Interviewer: The target is an Hpt domain-containing protein from Palleronia: MTGESDLLNLETVALLQREFAPAVLAELVDLFAVEAAPILAQIDSGHDPSAADFHSLRGAALALGLTGVAAAAQSCEERIAAGRPAQMGRLRGLIDRSVAALCDRIGADQTRKSASVSSSVMSR

The starting binder is a nanobody: QVQLVESGGGLVQTGGSLRLSCAASGRTSGILVMGWFRQAPGKEREFVSSIILIFGWTFYANSVKGRFTISRDNAKNTVYLQMNSLKAEDTAVYYCAAGTRVERRGTTPDDYDYWGQGTQVTVSS

Predicted structure:
Amino acid sequence: MTGESDLLNLETVALLQREFAPAVLAELVDLFAVEAAPILAQIDSGHDPSAADFHSLRGAALALGLTGVAAAAQSCEERIAAGRPAQMGRLRGLIDRSVAALCDRIGADQTRKSASVSSSVMSR
Amino acid sequence: QVQLVESGGGLVQTGGSLRLSCAASGRTSGILVMGWFRQAPGKEREFVSSIILIFGWTFYANSVKGRFTISRDNAKNTVYLQMNSLKAEDTAVYYCAAGTRVERRGTTPDDYDYWGQGTQVTVSS
Repeated sequence: MTGESDLLNLETVALLQREFAPAVLAELVDLFAVEAAPILAQIDSGHDPSAADFHSLRGAALALGLTGVAAAAQSCEERIAAGRPAQMGRLRGLIDRSVAALCDRIGADQTRKSASVSSSVMSR
Repeated sequence: QVQLVESGGGLVQTGGSLRLSCAASGRTSGILVMGWFRQAPGKEREFVSSIILIFGWTFYANSVKGRFTISRDNAKNTVYLQMNSLKAEDTAVYYCAAGTRVERRGTTPDDYDYWGQGTQVTVSS
């Protein structure tokens, strides 16, 4: 699926872009990616993350409007809580694509806002 | 700019509980992280707990993990520190802090731009 609406809650992203400057929102996305990495790395060492790890990941994904990631993390959380293996492959791919899509949107906003401001005189 | 007001400190017996509050006011829209630090006489200020507001992610010093819980009021820029099973070594001035940057977990004083005046917590046996 190539549409941003399958990866991103565009209403949430728009609210974030209204509330946060692009650089600040990029910082939040970077923090999300940094803290998600150790959770994902557990599958590479043959361990499933805990249900609490997936719950935490889902909460942050929802806050950033990462709809696909949130749904996948919820599925993983439910599977672990039921004593079944997590299905990490779909989650990893969704994180990579969703973070990239959000970063592209942040970059485009930064370009538009910078172009608008650069034509104005800053008072000192 | 941003004012932080702590409340809820006091004198309590070992094993008791207290709940600290920290209300942020002023230009609060840029606050990304809030946390609690404490300083006992003759010691350096140390990390207690933090919360990344937008994510609801919480972090704790090992010495308080399982006994203290940081939480927030979704309607306000207010955070709470529920302190259970208090020990004599928890005696300190507790400071609320707020930061406009996130690097990782908000576990160092340099992560924070605004500080409250502190509230005394005294745990007696």

Where do they meet?

Designer: On a largely helical, hydrophobic surface with acidic residues alongside. Every structure and binding effect here is computed rather than measured. Numbering runs sequentially along each chain, without an antibody scheme.

In the binder's CDR1, Leu32 rests on target Phe20 and Val24. In CDR2, Ile52 meets target Leu31, Ile54 meets target Phe20 and Leu28, and Phe55 lies among target Leu28, Leu31, Phe32, Ala60, Ala63 and Leu64. Binder Trp57 packs nearby and hydrogen-bonds to target Ser56. In CDR3, Val102 sits against target Glu27 and Leu28, and Arg105 forms a salt bridge with target Glu35.

Interviewer: With arginine in place of Val102 and asparagine in place of Arg104, does the binder match, exceed or fall short of the start?

Designer: It is predicted to fall far short. Val102 has a backbone hydrogen bond to target Glu27 besides its packing, while Arg104 grazes target Leu31. The variant has no reliable pose, so contacts cannot show which mutation is responsible.

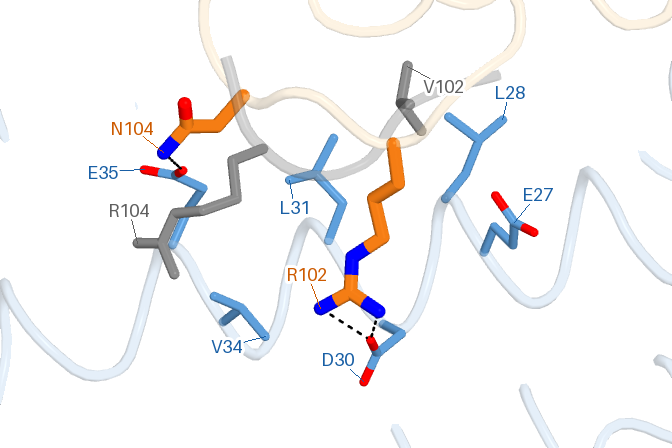
Arginine in place of Val102 and asparagine in place of Arg104, with old side chains gray, new ones orange, and target residues including Glu27, Leu31 and Glu35 blue. Dashes in these pictures mark polar contacts in a single prediction; the description keeps to bonds found in a majority of the models.

Interviewer: Would methionine in place of both Ile54 and Phe55 bind better or worse?

Designer: Far worse, by prediction, with no dependable placement. The original pair covers hydrophobic target residues including Phe20, Leu28 and Leu64. Flexible methionines may lack the shape this surface needs.

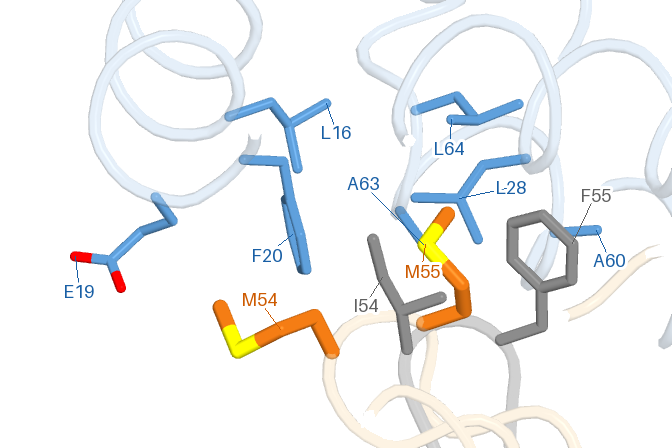
Methionine in place of Ile54 and Phe55, near target Phe20, Leu28 and Leu64.

Interviewer: Is leucine in place of Ile52, with valine in place of Glu103, better, worse or the same?

Designer: Better in the prediction, so it becomes the incumbent, the design that further mutations build on. Leu52 only brushes target Leu31, where isoleucine packs. Val103 brushes it too, whereas glutamate has no steady contact. Binder Arg104 gains packing there, while binder Leu32, Ile54 and Trp57 lose some of theirs. Removing a negative charge near an acidic surface may help, but neither mutation is isolated.

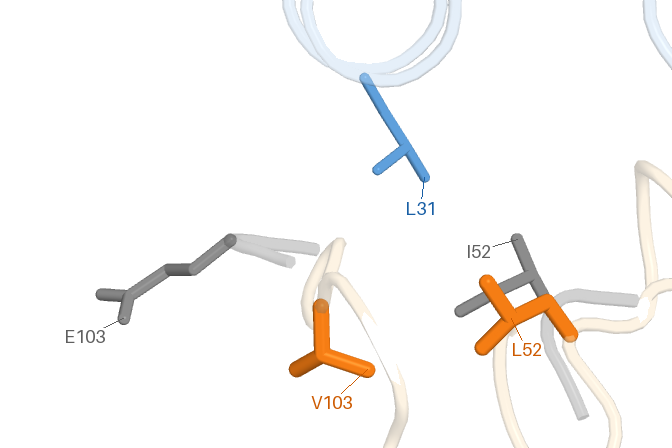
Leucine in place of Ile52 and valine in place of Glu103, with target Leu31.

Interviewer: How would binding shift with phenylalanine in place of both Ile54 and Trp57?

Designer: It is expected to stay about level, and the incumbent remains. Phe54 extends beyond target Phe20 to Leu16, Leu28, Ala63 and Leu64. Phe57 still meets target Glu35 and Ala60 but cannot hydrogen-bond to the Ser56 backbone, and binder Arg104 loses a salt bridge to target Glu35. Gains and losses may cancel.

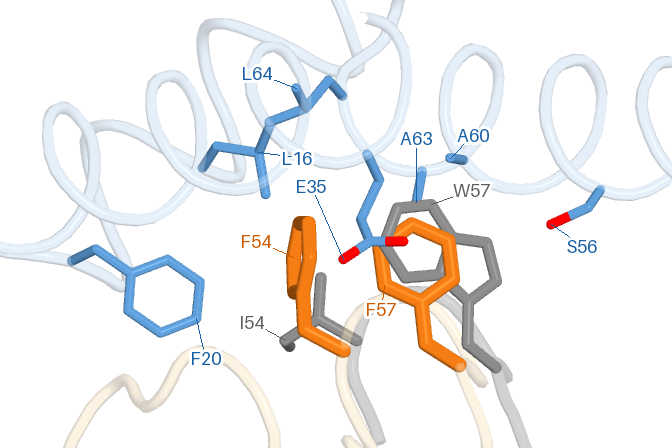
Phenylalanine in place of Ile54 and Trp57, near target Phe20, Glu35, Ser56 and Leu64.

Interviewer: Could tryptophan in place of Val103, with alanine in place of Arg105, boost binding?

Designer: No, predicted binding drops sharply. Trp103, like valine, only skims target Leu31, while Ala105 gives up the salt bridge to target Glu35. Binder Phe55 also comes away from target Leu31 and Phe32. The lost charge is a plausible cause, though the added bulk may contribute.

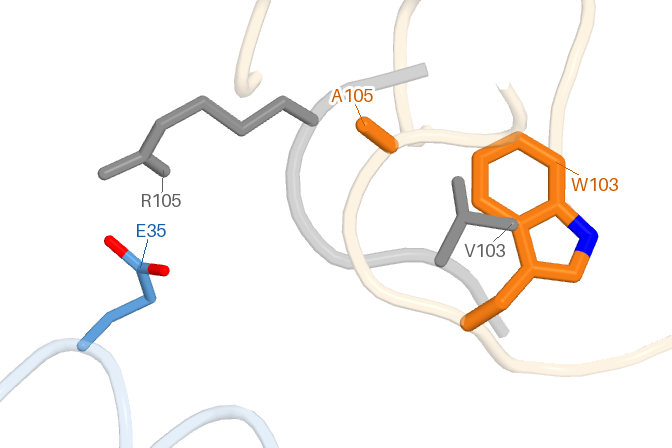
Tryptophan in place of Val103 and alanine in place of Arg105, with target Glu35.

Interviewer: What happens with tryptophan in place of Ile54 and isoleucine in place of Arg104?

Designer: Modelled binding deteriorates greatly, and the pose becomes uncertain. In the incumbent, Ile54 touches target Phe20, and Arg104 lies along target Leu31 while pairing with Glu35. Crowding, lost charge or both could be responsible.

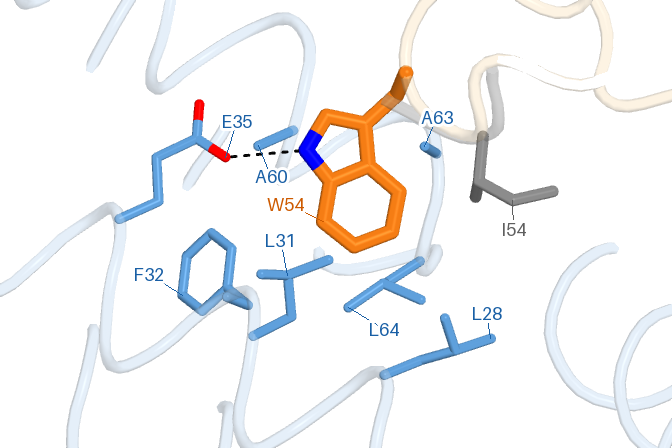
Tryptophan in place of Ile54, near target Leu28, Leu31, Phe32 and Leu64.

Interviewer: Does asparagine in place of Trp57, with valine in place of Arg104, retain the incumbent's binding, exceed it or fall short?

Designer: It falls short in the prediction. Asn57 hydrogen-bonds to target Glu35 but loses tryptophan's packing and its bond to target Ser56. Val104 meets target Val121 instead of Leu31 and Glu35. The new contacts seem a poor exchange for a broad ring and a salt bridge.

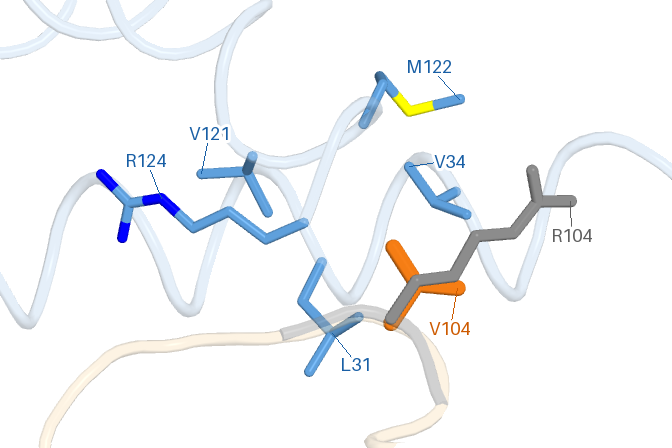
Valine in place of Arg104, with the old binder laid onto the new pose near target Leu31, Val34 and Val121.

Interviewer: Would glycine in place of Val103 bind better or worse?

Designer: Much worse, as computed, with no trustworthy pose. Valine hardly touches target Leu31, so contacts do not explain this. Glycine may make CDR3 too flexible to hold the neighbouring side chains in position.

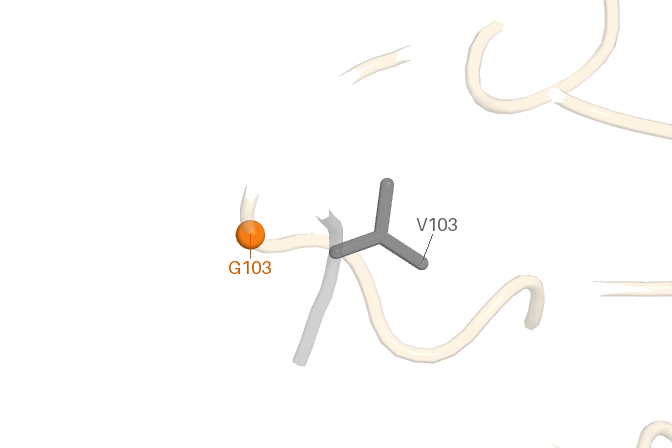
Glycine in place of Val103, with the variant laid onto the earlier design's pose.

Interviewer: Is phenylalanine in place of binder Leu32, with alanine in place of Val102, better, worse or the same?

Designer: Far worse by prediction, and the binder cannot be placed reliably. Leu32 rests on target Phe20, and Val102 on target Glu27, Leu28 and Leu31. The ring might crowd one spot while alanine underfills the other, but this round cannot separate them.

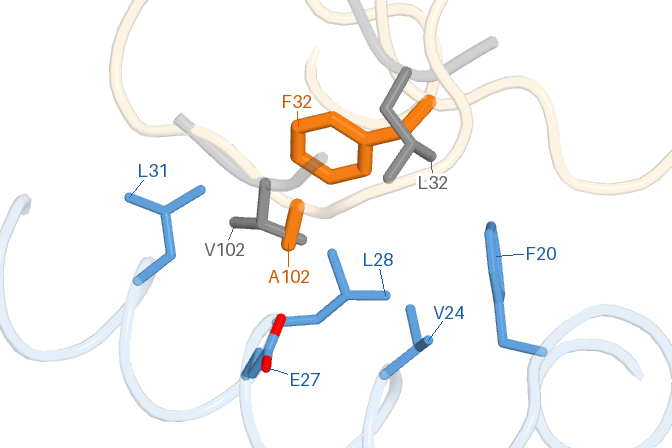
Phenylalanine in place of Leu32 and alanine in place of Val102, near target Phe20, Glu27 and Leu28.

Interviewer: How would binding shift with alanine in place of Phe55?

Designer: It is expected to weaken greatly, and no convincing pose emerges. The ring fills a patch formed by target Leu28, Leu31, Phe32, Ala60, Ala63 and Leu64. A methyl group cannot span that, which suggests Phe55 is an anchor.

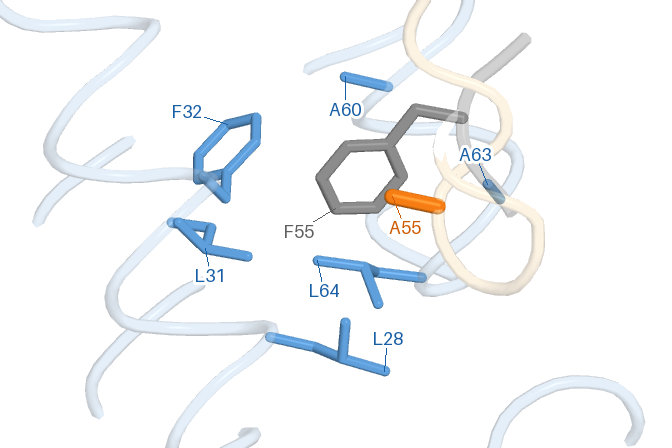
Alanine in place of Phe55, among target Leu28, Leu31, Phe32, Ala60 and Leu64.

Interviewer: Could leucine in place of both Phe55 and Val102 strengthen binding?

Designer: No, computed binding falls steeply. Leu102 keeps valine's partners, but Leu55 holds only target Leu31 and Leu64, and binder Trp57 loses its hydrogen bond. Poorer filling of the hydrophobic patch may be the cause, though Leu102 could share the blame.

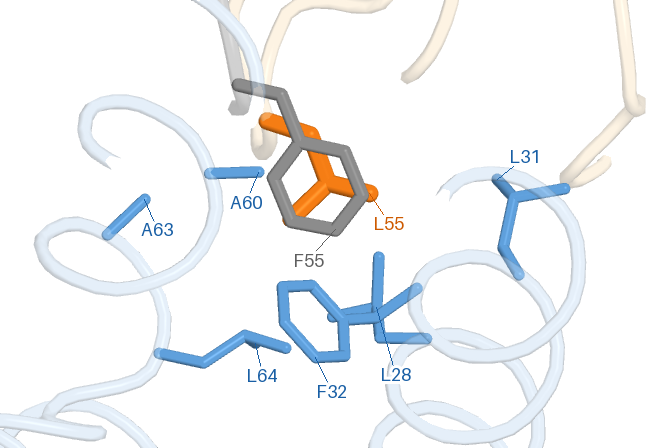
Leucine in place of Phe55, among target Leu28, Leu31, Phe32 and Leu64.

Interviewer: What happens with phenylalanine in place of Trp57 and glycine in place of Arg105?

Designer: Predicted binding deteriorates severely. Phe57 keeps the packing on target Glu35 and Ala60 without the Ser56 bond, and Gly105 loses the salt bridge. Since Phe57 also appears in the level round, suspicion leans toward Gly105, although Phe54 may compensate in that variant.

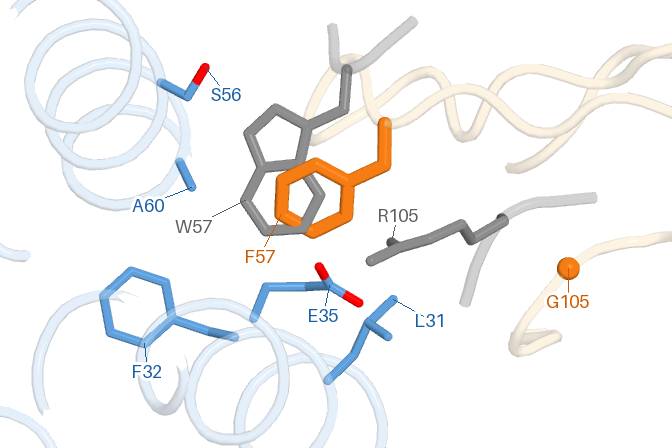
Phenylalanine in place of Trp57 and glycine in place of Arg105, near target Glu35, Ser56 and Ala60.

Interviewer: Does valine in place of Ile54 match, exceed or fall short of the incumbent?

Designer: It exceeds it in predicted binding and becomes the new incumbent. Val54 keeps target Phe20 and adds Leu28. Valine is branched like isoleucine but a carbon smaller, so it may let the loop settle more comfortably.

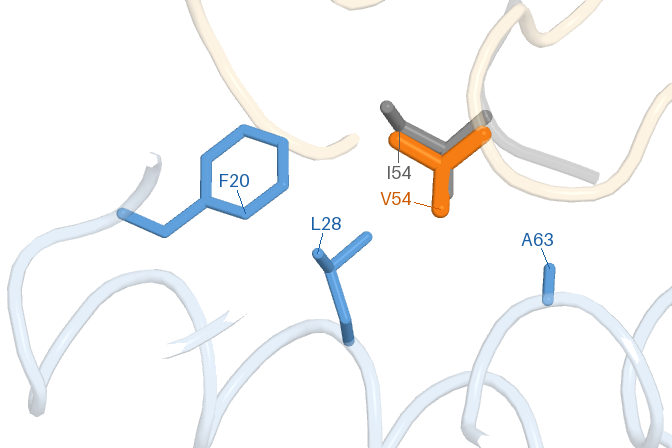
Valine in place of Ile54, near target Phe20, Leu28 and Ala63.

Interviewer: Would asparagine in place of Arg104, on its own, bind better or worse?

Designer: Far worse, as modelled. Arginine packs against target Leu31 and pairs with Glu35, whereas asparagine makes no lasting contact. Binder Val102 also slips off target Glu27 and Leu28. Both reach and charge probably matter here.

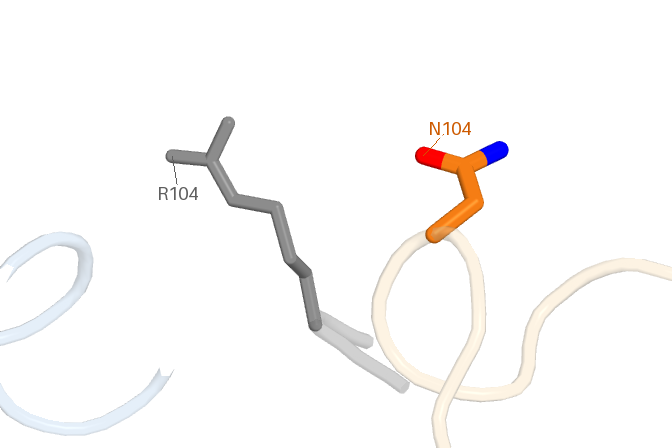
Asparagine in place of Arg104, with the old binder laid onto the new pose.

Interviewer: Is glutamate in place of Leu52 better, worse or the same?

Designer: Worse, by prediction. Leucine grazes target Leu31, and glutamate grazes both that and Leu28. Binder Val54 loses target Phe20, and binder Trp57 loses target Ser56. A charge beside these leucines may unsettle CDR2.

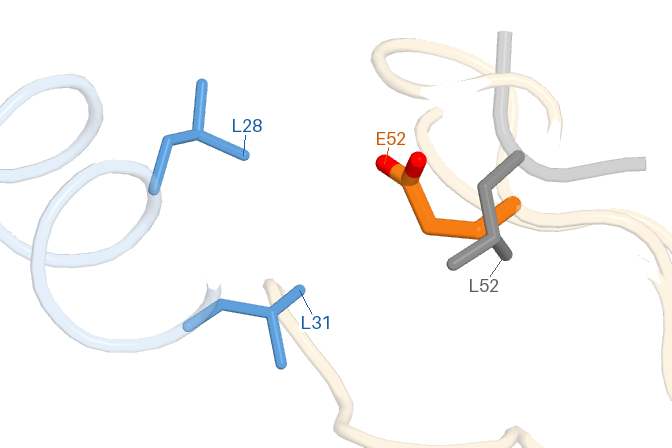
Glutamate in place of Leu52, near target Leu28 and Leu31.

Interviewer: How would binding shift with tryptophan in place of Val102?

Designer: It is predicted to weaken sharply. Valine fits against target Glu27, Leu28 and Leu31, but tryptophan keeps only Leu31. Binder Phe55 loses target Phe32, and binder Trp57 loses target Ser56, suggesting that the large ring displaces the binder.

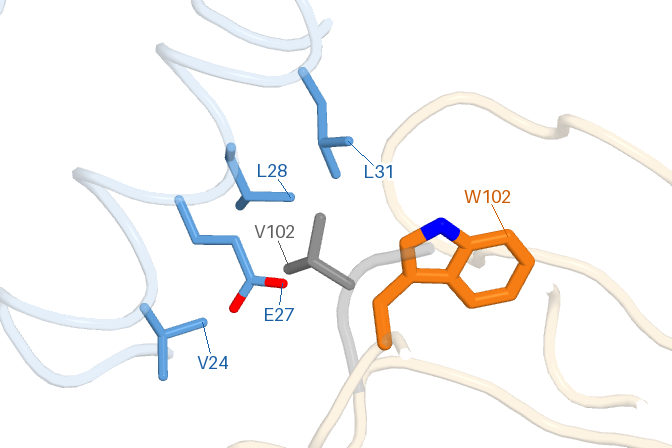
Tryptophan in place of Val102, near target Val24, Glu27, Leu28 and Leu31.

Interviewer: Could methionine in place of Phe55, with alanine in place of Trp57, boost binding?

Designer: No, it is expected to reduce it. Met55 keeps most of the ring's partners but loses target Leu28. Ala57 merely brushes target Glu35, where tryptophan also covers Leu31, Ser56 and Ala60. Binder Arg104 and Arg105 both lose their salt bridges, so the aromatic pair may help position CDR3.

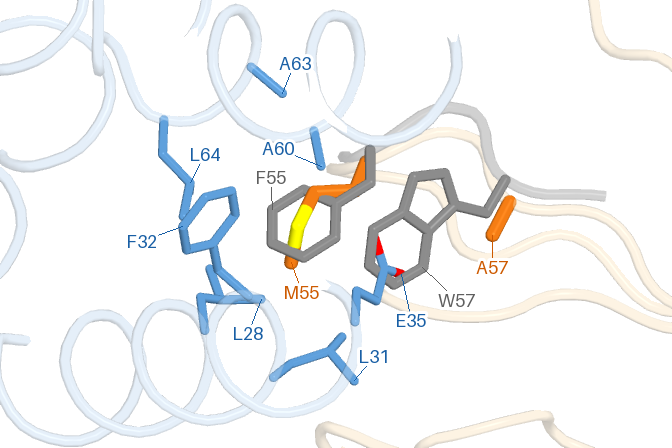
Methionine in place of Phe55 and alanine in place of Trp57, near target Leu28, Phe32, Glu35 and Ala60.

Interviewer: What happens with leucine in place of Arg104?

Designer: Computed binding deteriorates. Leucine rests against target Glu35 but cannot form arginine's salt bridge, and the packing on target Leu31 goes. Keeping some contact may be why it costs less than asparagine.

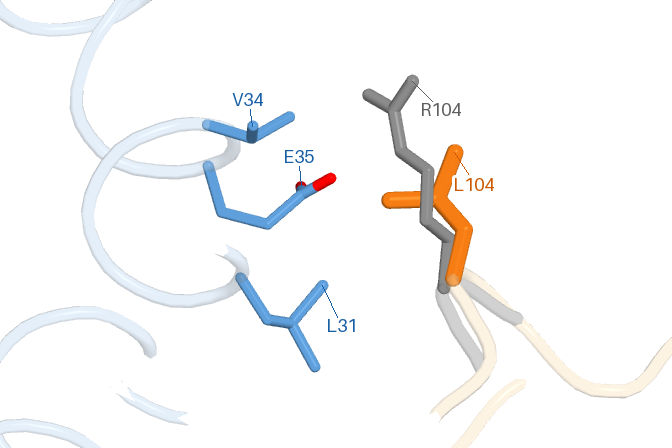
Leucine in place of Arg104, near target Leu31, Val34 and Glu35.

Interviewer: Which design comes out best overall?

Designer: The one with leucine in place of Ile52, valine in place of Ile54 and valine in place of Glu103. It has a confidently modelled interface and is predicted to bind far better than the start.

Its sequence is: QVQLVESGGGLVQTGGSLRLSCAASGRTSGILVMGWFRQAPGKEREFVSSILLVFGWTFYANSVKGRFTISRDNAKNTVYLQMNSLKAEDTAVYYCAAGTRVVRRGTTPDDYDYWGQGTQVTVSS

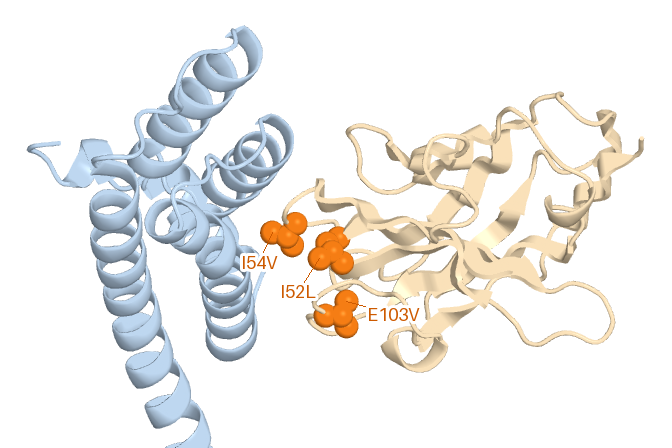
The whole final complex, with the target pale blue, the binder pale orange and the side chains that differ from the start as orange spheres.

Interviewer: What does this target want from a binder?

Designer: The predictions favor a hydrophobic centre with positive charge beside it. Binder Phe55 fills the patch around target Leu28, Phe32 and Leu64. Binder Trp57 adds packing and a hydrogen bond to the target's Ser56 backbone, though phenylalanine there holds level when paired with Phe54. Binder Arg104 and Arg105 both pair with target Glu35. The evidence is firmer for Arg104, since Arg105 changes only alongside other mutations.

Around these, they favor modest nonpolar side chains on the binder: Leu32 and Val54 against target Phe20, Val102 against target Glu27, Leu28 and Leu31, and Leu52 and Val103 at the margin. They argue against shrinking Phe55, replacing the arginines with neutral residues, or giving the binder tryptophan at 102, glutamate at 52 or glycine at 103.